Designing a minibinder against Bud32

The surface this binder covers is a patch of strand with aromatic side chains, bordered by loops and a helix that carry polar and charged groups. It belongs to Bud32, the tRNA A-37 threonylcarbamoyl transferase component from Verrucomicrobiota, and our sequence may be just one domain of that protein. Every structure and every change in binding we discuss is predicted, and none is measured.

The target: MRDVKDTLRSLVRIGYDGRVWKTFRGPKADERFANEVRILRHLEERGCPFVPRLLESEPDQLRIVTSNCGQRVEHLSEDRAKQIFAELEAYGVRHDDAEVRNITYRASDGRFCVIDFEFATLLDGPST

The starting binder, 82 residues long: GSEKGLSPMERIMRIRRRHLLRILRRKLRKRYPDASDEEIKKKMEFIQNNVGNVVLFLKRPHPQEEVEIAADVLIKEMEQLQ

Here is the predicted structure of the unmutated complex.
């Protein structure tokens, strides 16, 4: 297990199998955990191909395990970043922390991805 | 297949591949200024065979900025595998 991010708000680790382990901690950790789980499940139901898949959810430990969306991009124009986050809104989710640091490149399928949904908003209601 | 068997997408992907490889070679030469032409060629081959799915990337249109970023990530991932 290798640490990728260790902050007051979260611990992010990569397992030897490449899976991403994220533990929520600090202020409002339970709300941030619940929101990210809710958003990731919604995106999977809608078939969004450029976000992490939620593989495991451990409420007692405020921890999730997700698929790996690759490395964060270092630079991207604001216009292109806006387009990527707008594509997410077509799946009914507004990111609400729409910064370049939350965009990755996943080399396994050659796709730019969006991560970190702890502040995201669900836009569409139940319509089906 | 043959030239007669190439779909429009396959023809576009060949153009995009040539462009990506040209950018990748340029970045590798900047990254490894002491490397021989043969060493750069081997790095190019390693990336194409072992790092990411370049075919899936090439199926989509990308602005120049994204081709540059993809090349940077591919080189970084090659370095992490070696």

At the outset, the binder's helix 3 sets Phe57 against the target's Tyr105 and Gly110, while its helix 4 runs past the target's Val73, Ser77, Arg80 and Phe112. Each mutant is made from the working design, meaning the best so far, and compared with it. Mutations are always in the binder.

Mutant 1. We begin with Glu65→Asp + Lys76→Arg + Glu77→Asp. Of the two, the working design and this mutant, the better predicted binder is the working design. All three sites lie on helix 4. Glu65 hydrogen-bonds to the target's Ser77, backbone included, whereas the other two only graze the target near Gln71. The mutant cannot be placed reliably. Aspartate keeps the charge but is a carbon shorter, so it may not reach the serine.

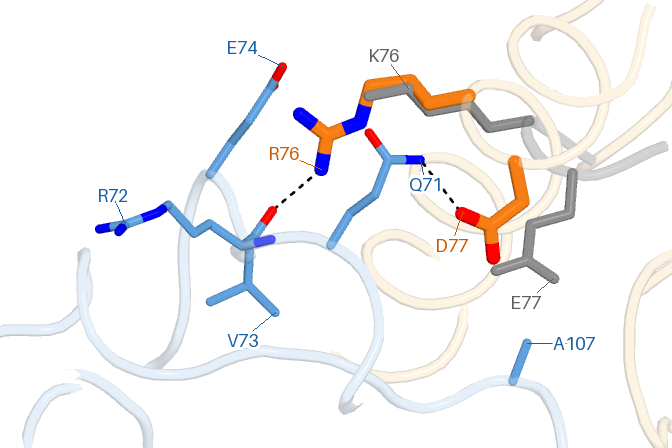
Lys76→Arg + Glu77→Asp near the target's Gln71, Glu74 and Ala107, with old side chains in gray, new ones in orange and target residues in blue. The close-ups each come from a single predicted structure, whose polar contacts are dashed; the description keeps to bonds found in a majority of the models.

Mutant 2. The status of Arg60→Glu + Glu65→Leu + Glu77→Leu is a predicted affinity far below that of the working design. Arg60, in the loop after helix 3, lies against the target's Arg111, so reversing its charge looks attractive on paper. But a leucine side chain at 65 cannot hydrogen-bond to the target's Ser77, which may be part of the cost. No dependable binding mode emerges.

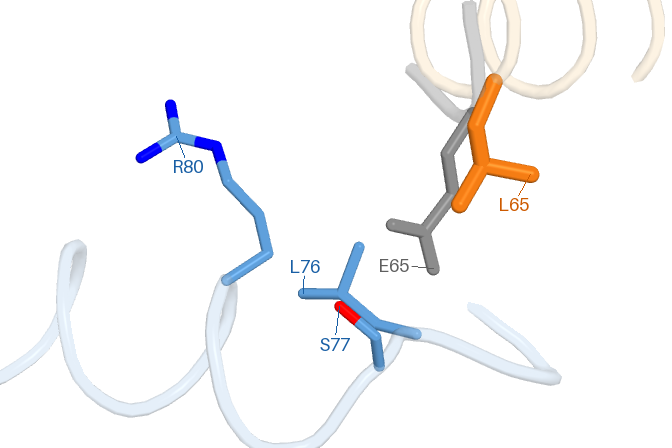
Glu65→Leu by the target's Leu76, Ser77 and Arg80, with the mutant laid onto the earlier pose.

Mutant 3. Where Glu3→Asp + Phe57→His is made, predicted affinity climbs sharply. Position 3 has no lasting contact either way, which points to 57. The histidine gives up the phenylalanine's contact with the target's Tyr105, pairs backbone to backbone with the target's Gly110, and both leans on and hydrogen-bonds to its Arg111. The binder shifts: its Val55 bonds to the target's Tyr105 through the backbone, its Leu56 reaches the target's Phe112, and its Arg60 leaves the like-charged Arg111. This becomes the working design.

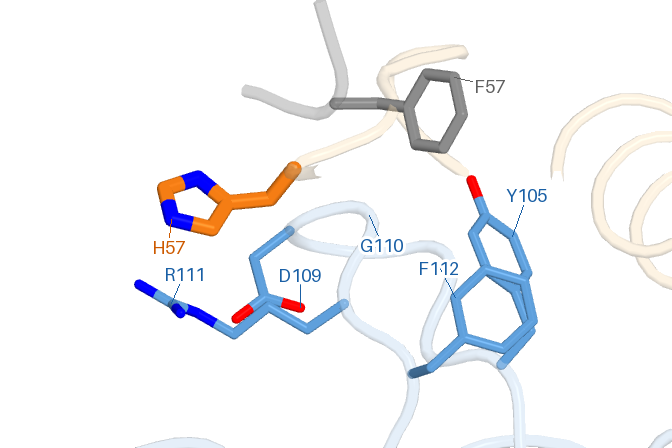
Phe57→His among the target's Tyr105, Gly110, Arg111 and Phe112.

Mutant 4. Next is Glu66→Asp + Val73→Ala, and the comparison predicts that the working design binds better. On helix 4, Asp66 keeps the salt bridge to the target's Arg80, and Ala73 still meets the target's Tyr105. The losses are elsewhere: the binder's Val55 and His62 give up their backbone hydrogen bonds, and its Leu56 leaves the target's Phe112. Shorter side chains may seat the binder a little differently.

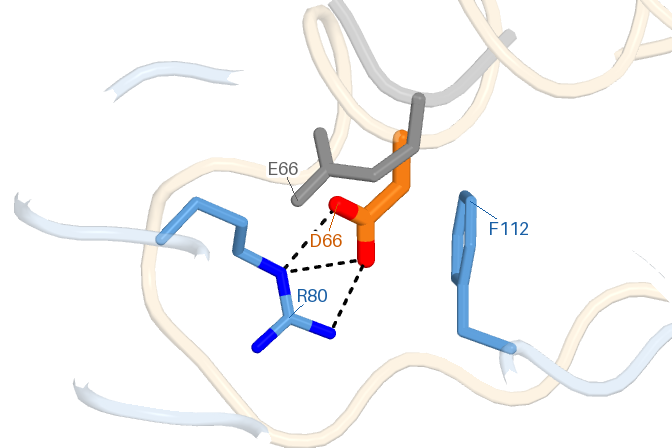
Glu66→Asp beside the target's Arg80 and Phe112.

Mutant 5. With Arg60→Thr + Glu77→His, predicted affinity is greatly diminished. In the shifted pose, Arg60 hydrogen-bonds to the target's Gln83 and forms a salt bridge with its Glu87, while the binder's Glu77 rests on the target's Gln71. Threonine has neither arginine's reach nor its charge, a plausible reason why the mutant finds no clear position.

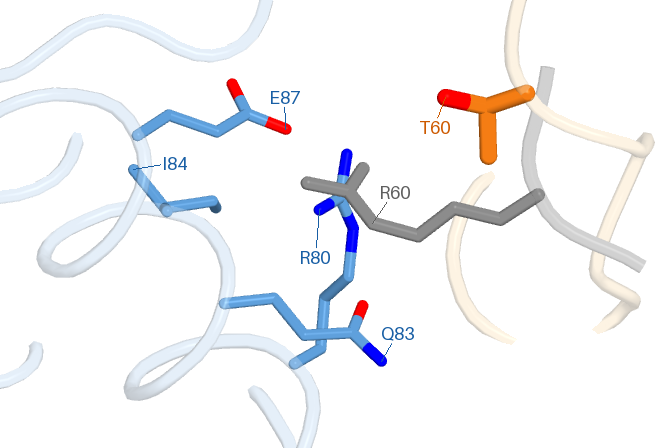
Arg60→Thr facing the target's Arg80, Gln83 and Glu87.

Mutant 6. When we make Gly52→Ser + Arg60→Lys, modelled affinity drops steeply. Again the placement is uncertain. Lysine keeps the positive charge but lacks the flat guanidinium group, which can bond to several partners at once. Charge alone may not be enough, although adding a side chain at Gly52, in a loop brushing the target's Ala107, could also be responsible.

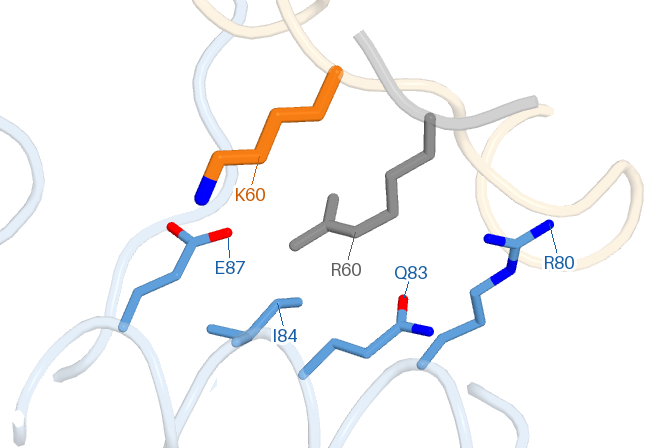
Arg60→Lys near the target's Arg80, Gln83 and Glu87, with the mutant laid onto the earlier pose.

Mutant 7. Between the Val55→Ile + Glu66→Asp mutant and the working design, the prediction favors the working design. Ile55, on helix 3, keeps the valine's contacts with the target's Tyr105 and Asp109, and Asp66 keeps its salt bridge. Some backbone hydrogen bonds are gained, but as in mutant 4, the binder's Leu56 and His62 lose their hold on the target's Phe112 and Arg80, respectively. The shared Asp66 may fit this particular pose less well.

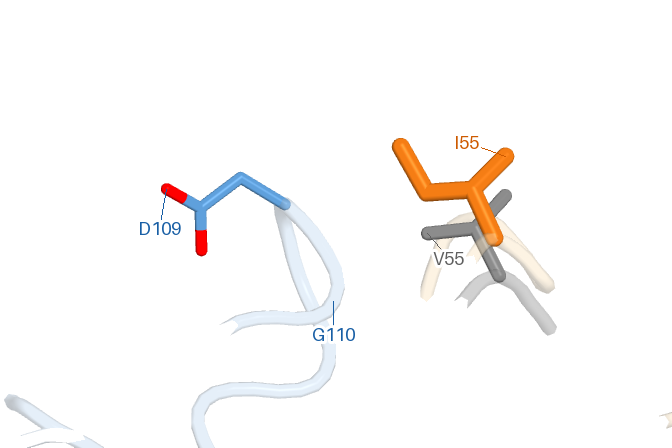
Val55→Ile next to the target's Asp109 and Gly110.

Mutant 8. For Arg60→Asn + Ala70→Tyr, computed affinity is much reduced. Asparagine cannot reproduce the salt bridge to the target's Glu87. Ala70, on helix 4, already sits against the target's Tyr105, where a large ring may not fit. Either could explain why no trustworthy complex appears.

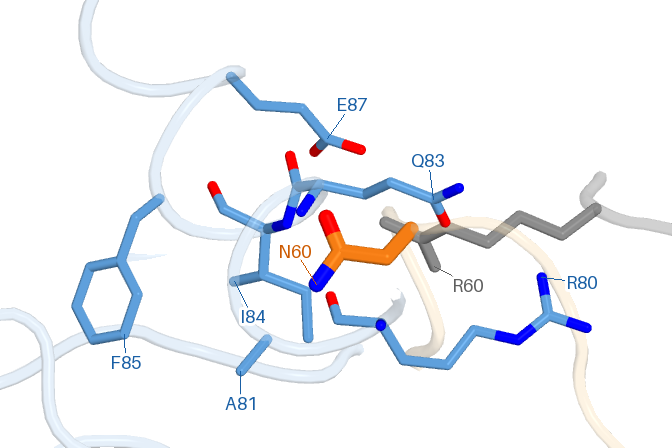
Arg60→Asn near the target's Arg80, Gln83 and Glu87, with the mutant laid onto the earlier pose.

Mutant 9. Under Val51→Thr + His62→Leu + Ile69→Met + Leu74→Ile, predicted affinity falls a long way. In the binder's loops, Val51 skims the target's Ala107 and His62 makes a backbone hydrogen bond to its Arg80. On helix 4, Ile69 fits against the target's Val73, Leu76 and Phe112, and Leu74 against its Tyr105. The helix substitutions stay hydrophobic but change shape. Without a settled pose, we cannot divide the blame.

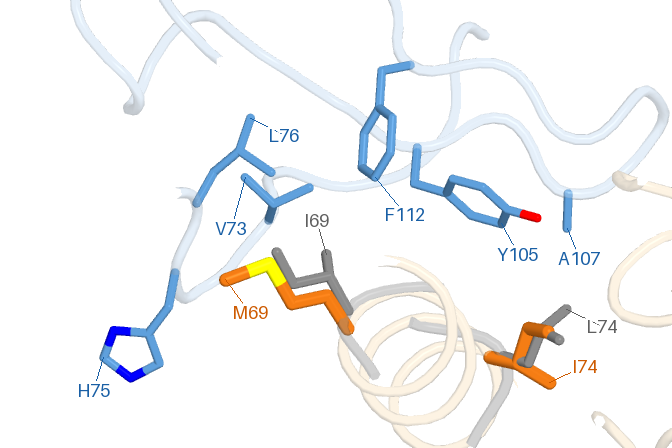
Ile69→Met + Leu74→Ile by the target's Val73, Leu76, Tyr105 and Phe112.

Mutant 10. Set Ile69→Ala + Glu77→Met against the working design, and the better predicted binder is the mutant. Ala69 loses the target's Leu76 but still touches its Val73 and Phe112. Met77 keeps the contact with the target's Gln71 and extends to its Ala107, and the binder's Val73 now meets the target's Val73. Perhaps less bulk at 69 lets the helix settle, while a flexible, nonpolar methionine suits the alanine it reaches. We carry both mutations forward.

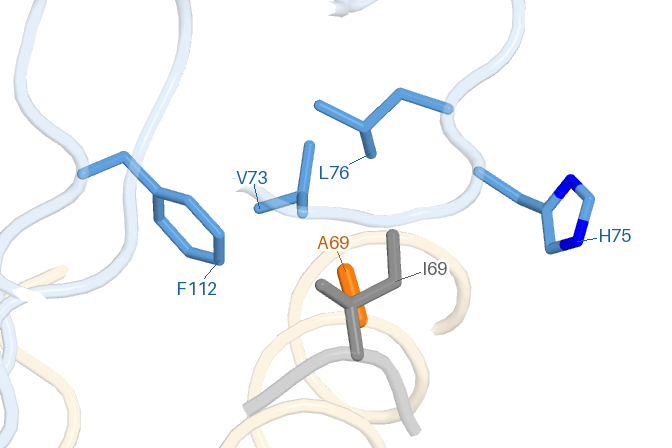
Ile69→Ala opposite the target's Val73, Leu76 and Phe112.

Mutant 11. Glu65→Leu + Glu66→Phe + Lys76→Phe leaves predicted affinity severely diminished. Lys76 hardly reaches the target, but the glutamates supply the hydrogen bonds to the target's Ser77 and the salt bridge to its Arg80. Hydrophobic side chains can do neither job, which probably contributes to the lack of a well-defined complex.

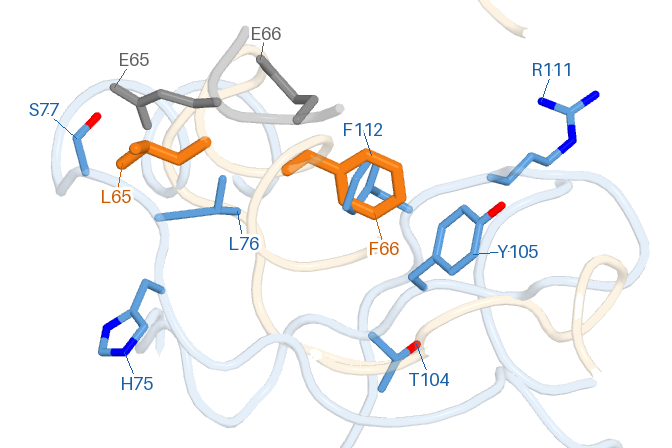
Glu66→Phe + Glu65→Leu near the target's Leu76, Ser77 and Phe112, with the mutant laid onto the earlier pose.

Mutant 12. Where we introduce Gly52→Phe + Arg60→Trp, expected affinity falls sharply. Phe52 only brushes the target's Ala107, as glycine did, and Trp60 makes no persistent contact, abandoning the target's Gln83 and Glu87. The binder's Lys59 takes over the salt bridge to Glu87, but its Val55 and Leu56 lose their contacts along the target's 105–112 stretch. The extra aromatic surface apparently finds nothing to bury itself against.

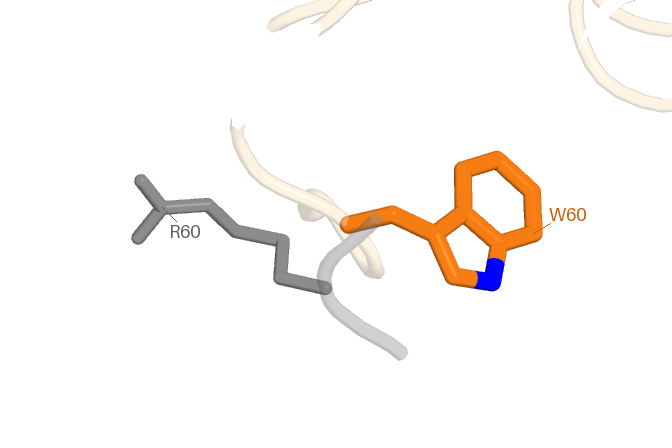
Arg60→Trp, with the old binder laid onto the new pose and no target residue near enough to draw.

Mutant 13. Comparing Leu20→Phe + His57→Phe + Glu66→Asp with the working design, the prediction favors the mutant. Phe20, on helix 1, has no stable contact. Phe57 returns to the target's Tyr105 and Gly110, and Asp66 holds the salt bridge to its Arg80. The binder's Val55 lets go, but its Arg60 now hydrogen-bonds to the backbone of the target's Asp109 and Gly110. Notice that this undoes a mutation from an earlier gain and includes one from two earlier losses, so their value seems to depend on context. This is our new working design.

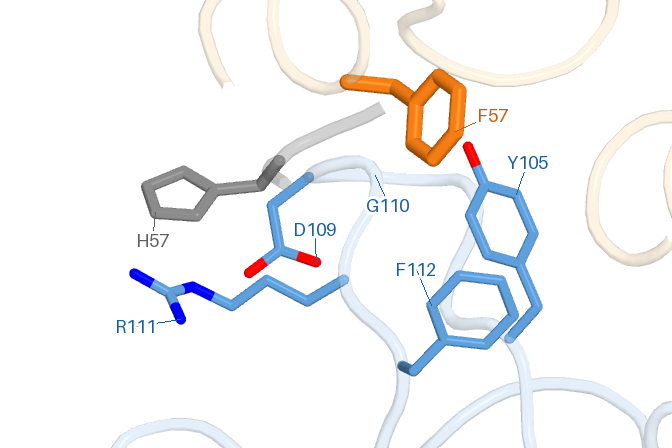
His57→Phe among the target's Tyr105, Gly110, Arg111 and Phe112.

Mutant 14. After Arg31→His + Asp66→Leu + Val73→Tyr, predicted affinity stands far below the working design's. Arg31, on helix 1, forms a salt bridge with the target's Glu74, as Asp66 does with its Arg80, and neither replacement keeps the charge. Tyrosine may also crowd the spot where valine meets the target's Val73 and Tyr105. The mutant has no convincing placement.

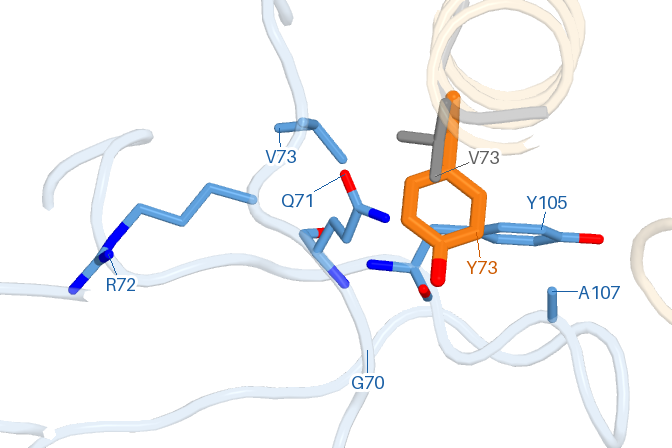
Val73→Tyr near the target's Val73, Tyr105 and Ala107, with the mutant laid onto the earlier pose.

Mutant 15. With His19→Asn + Val51→Leu + Val54→Ile + Pro63→Thr, modelled affinity climbs. Asn19 stays clear of the target, and Thr63, in a loop, grazes the target's Arg80 just as proline did. The larger Leu51 and Ile54 come into light contact with the target's Ala107 and Tyr105, respectively, and the binder's Phe57 adds the target's Phe112. The fit may be snugger, but these modest changes single out no one mutation. All four go into the working design.

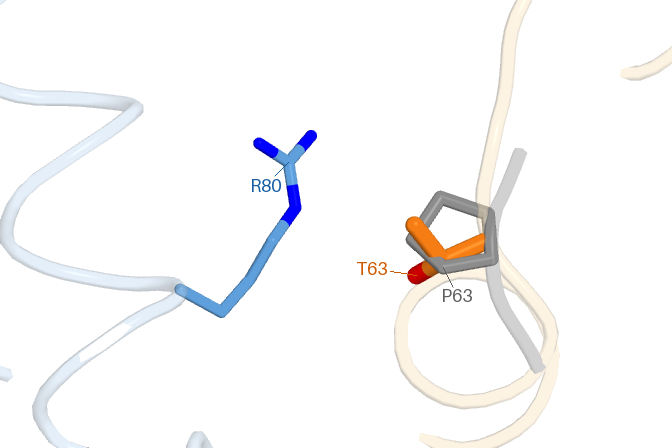
Pro63→Thr beside the target's Arg80.

Mutant 16. Of the Arg60→Trp + Ala70→Gln + Leu74→Tyr + Gln80→Gly mutant and the working design, the working design is predicted to bind far better. Tryptophan is unlikely to reproduce arginine's bonds to the target's backbone. Positions 70 and 74 put larger, more polar groups against the target's Tyr105. Glycine removes the side chain from Gln80, which hydrogen-bonds to the target's Gln71, and may loosen helix 4. The resulting pose is too uncertain to read.

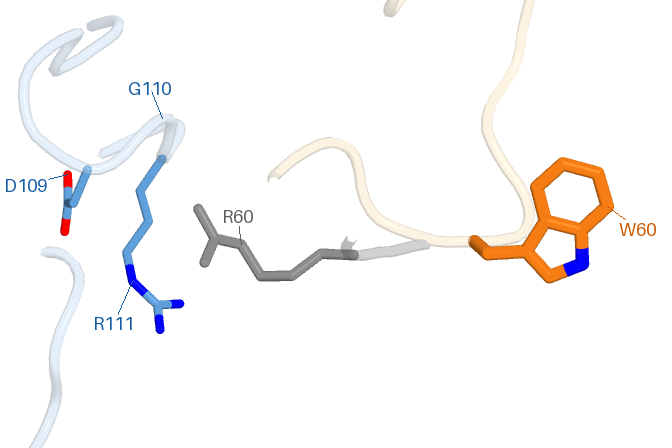
Arg60→Trp by the target's Asp109, Gly110 and Arg111, with the mutant laid onto the earlier pose.

Mutant 17. For Leu56→Val + Asp72→Tyr + Leu74→Met + Gln80→Arg, predicted affinity is greatly diminished. Val56 and Met74 keep their contacts with the target's Asp109 and Tyr105, and Tyr72 replaces a like-charge encounter with the target's Glu74 by direct packing. Arg80 of the binder, however, trades the hydrogen bond to the target's Gln71 for a position near its positively charged Arg2. That may hurt, though the contacts do not fully explain so large a drop.

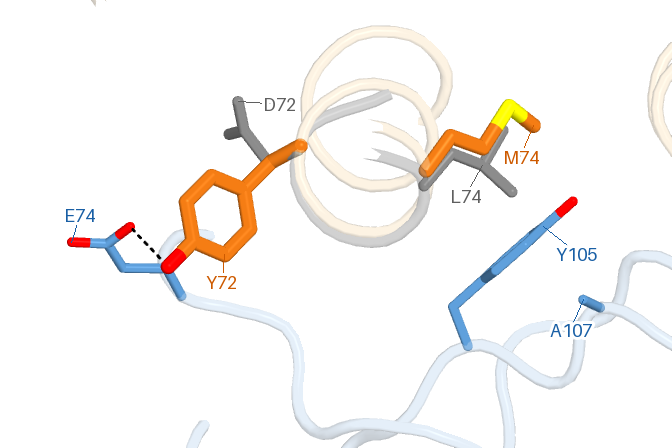
Asp72→Tyr + Leu74→Met near the target's Glu74, Tyr105 and Ala107.

The best design overall is mutant 15, with a confidently modelled interface and far better predicted binding than the start. It carries Glu3→Asp + His19→Asn + Leu20→Phe + Val51→Leu + Val54→Ile + Pro63→Thr + Glu66→Asp + Ile69→Ala + Glu77→Met.

Its sequence: GSDKGLSPMERIMRIRRRNFLRILRRKLRKRYPDASDEEIKKKMEFIQNNLGNIVLFLKRPHTQEDVEAAADVLIKMMEQLQ

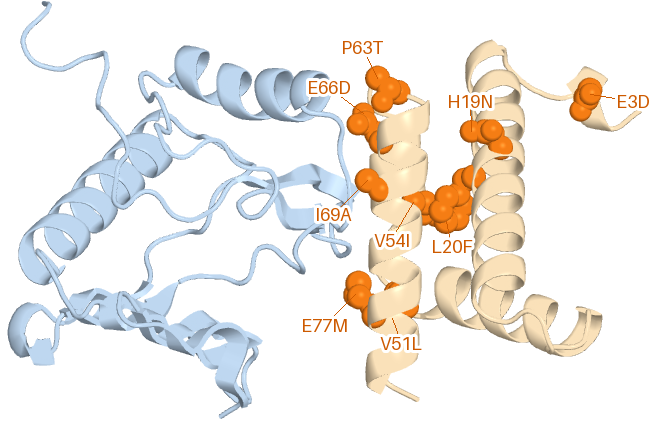
The whole final complex, with the target in pale blue, the binder in pale orange and the side chains that differ from the start as orange spheres.

So what does this target want? Since the mutations always come in groups, our answers are inferences. The predictions favor a closely fitted nonpolar center over the target's Tyr105, Phe112 and Val73. The binder supplies it with alanines at 69 and 70, valine at 73, leucine at 74 and a ring at 57, phenylalanine in the final context and histidine in an earlier one. Methionine at 77 extends that surface to the target's Ala107.

Around the center, the predictions favor matched polar partners: binder Glu65 for target Ser77, an acid at 66 for target Arg80, binder Arg31 for target Glu74, and binder Gln80 for target Gln71. Above all they favor arginine at 60, which in the final design bonds to the backbone of the target's Asp109 and Gly110 despite lying near its Arg111. Every mutant that replaces this arginine, even with lysine, is predicted to bind far worse. Keep it, and avoid hydrophobic residues at 65 and 66 or added bulk at 70 and 73.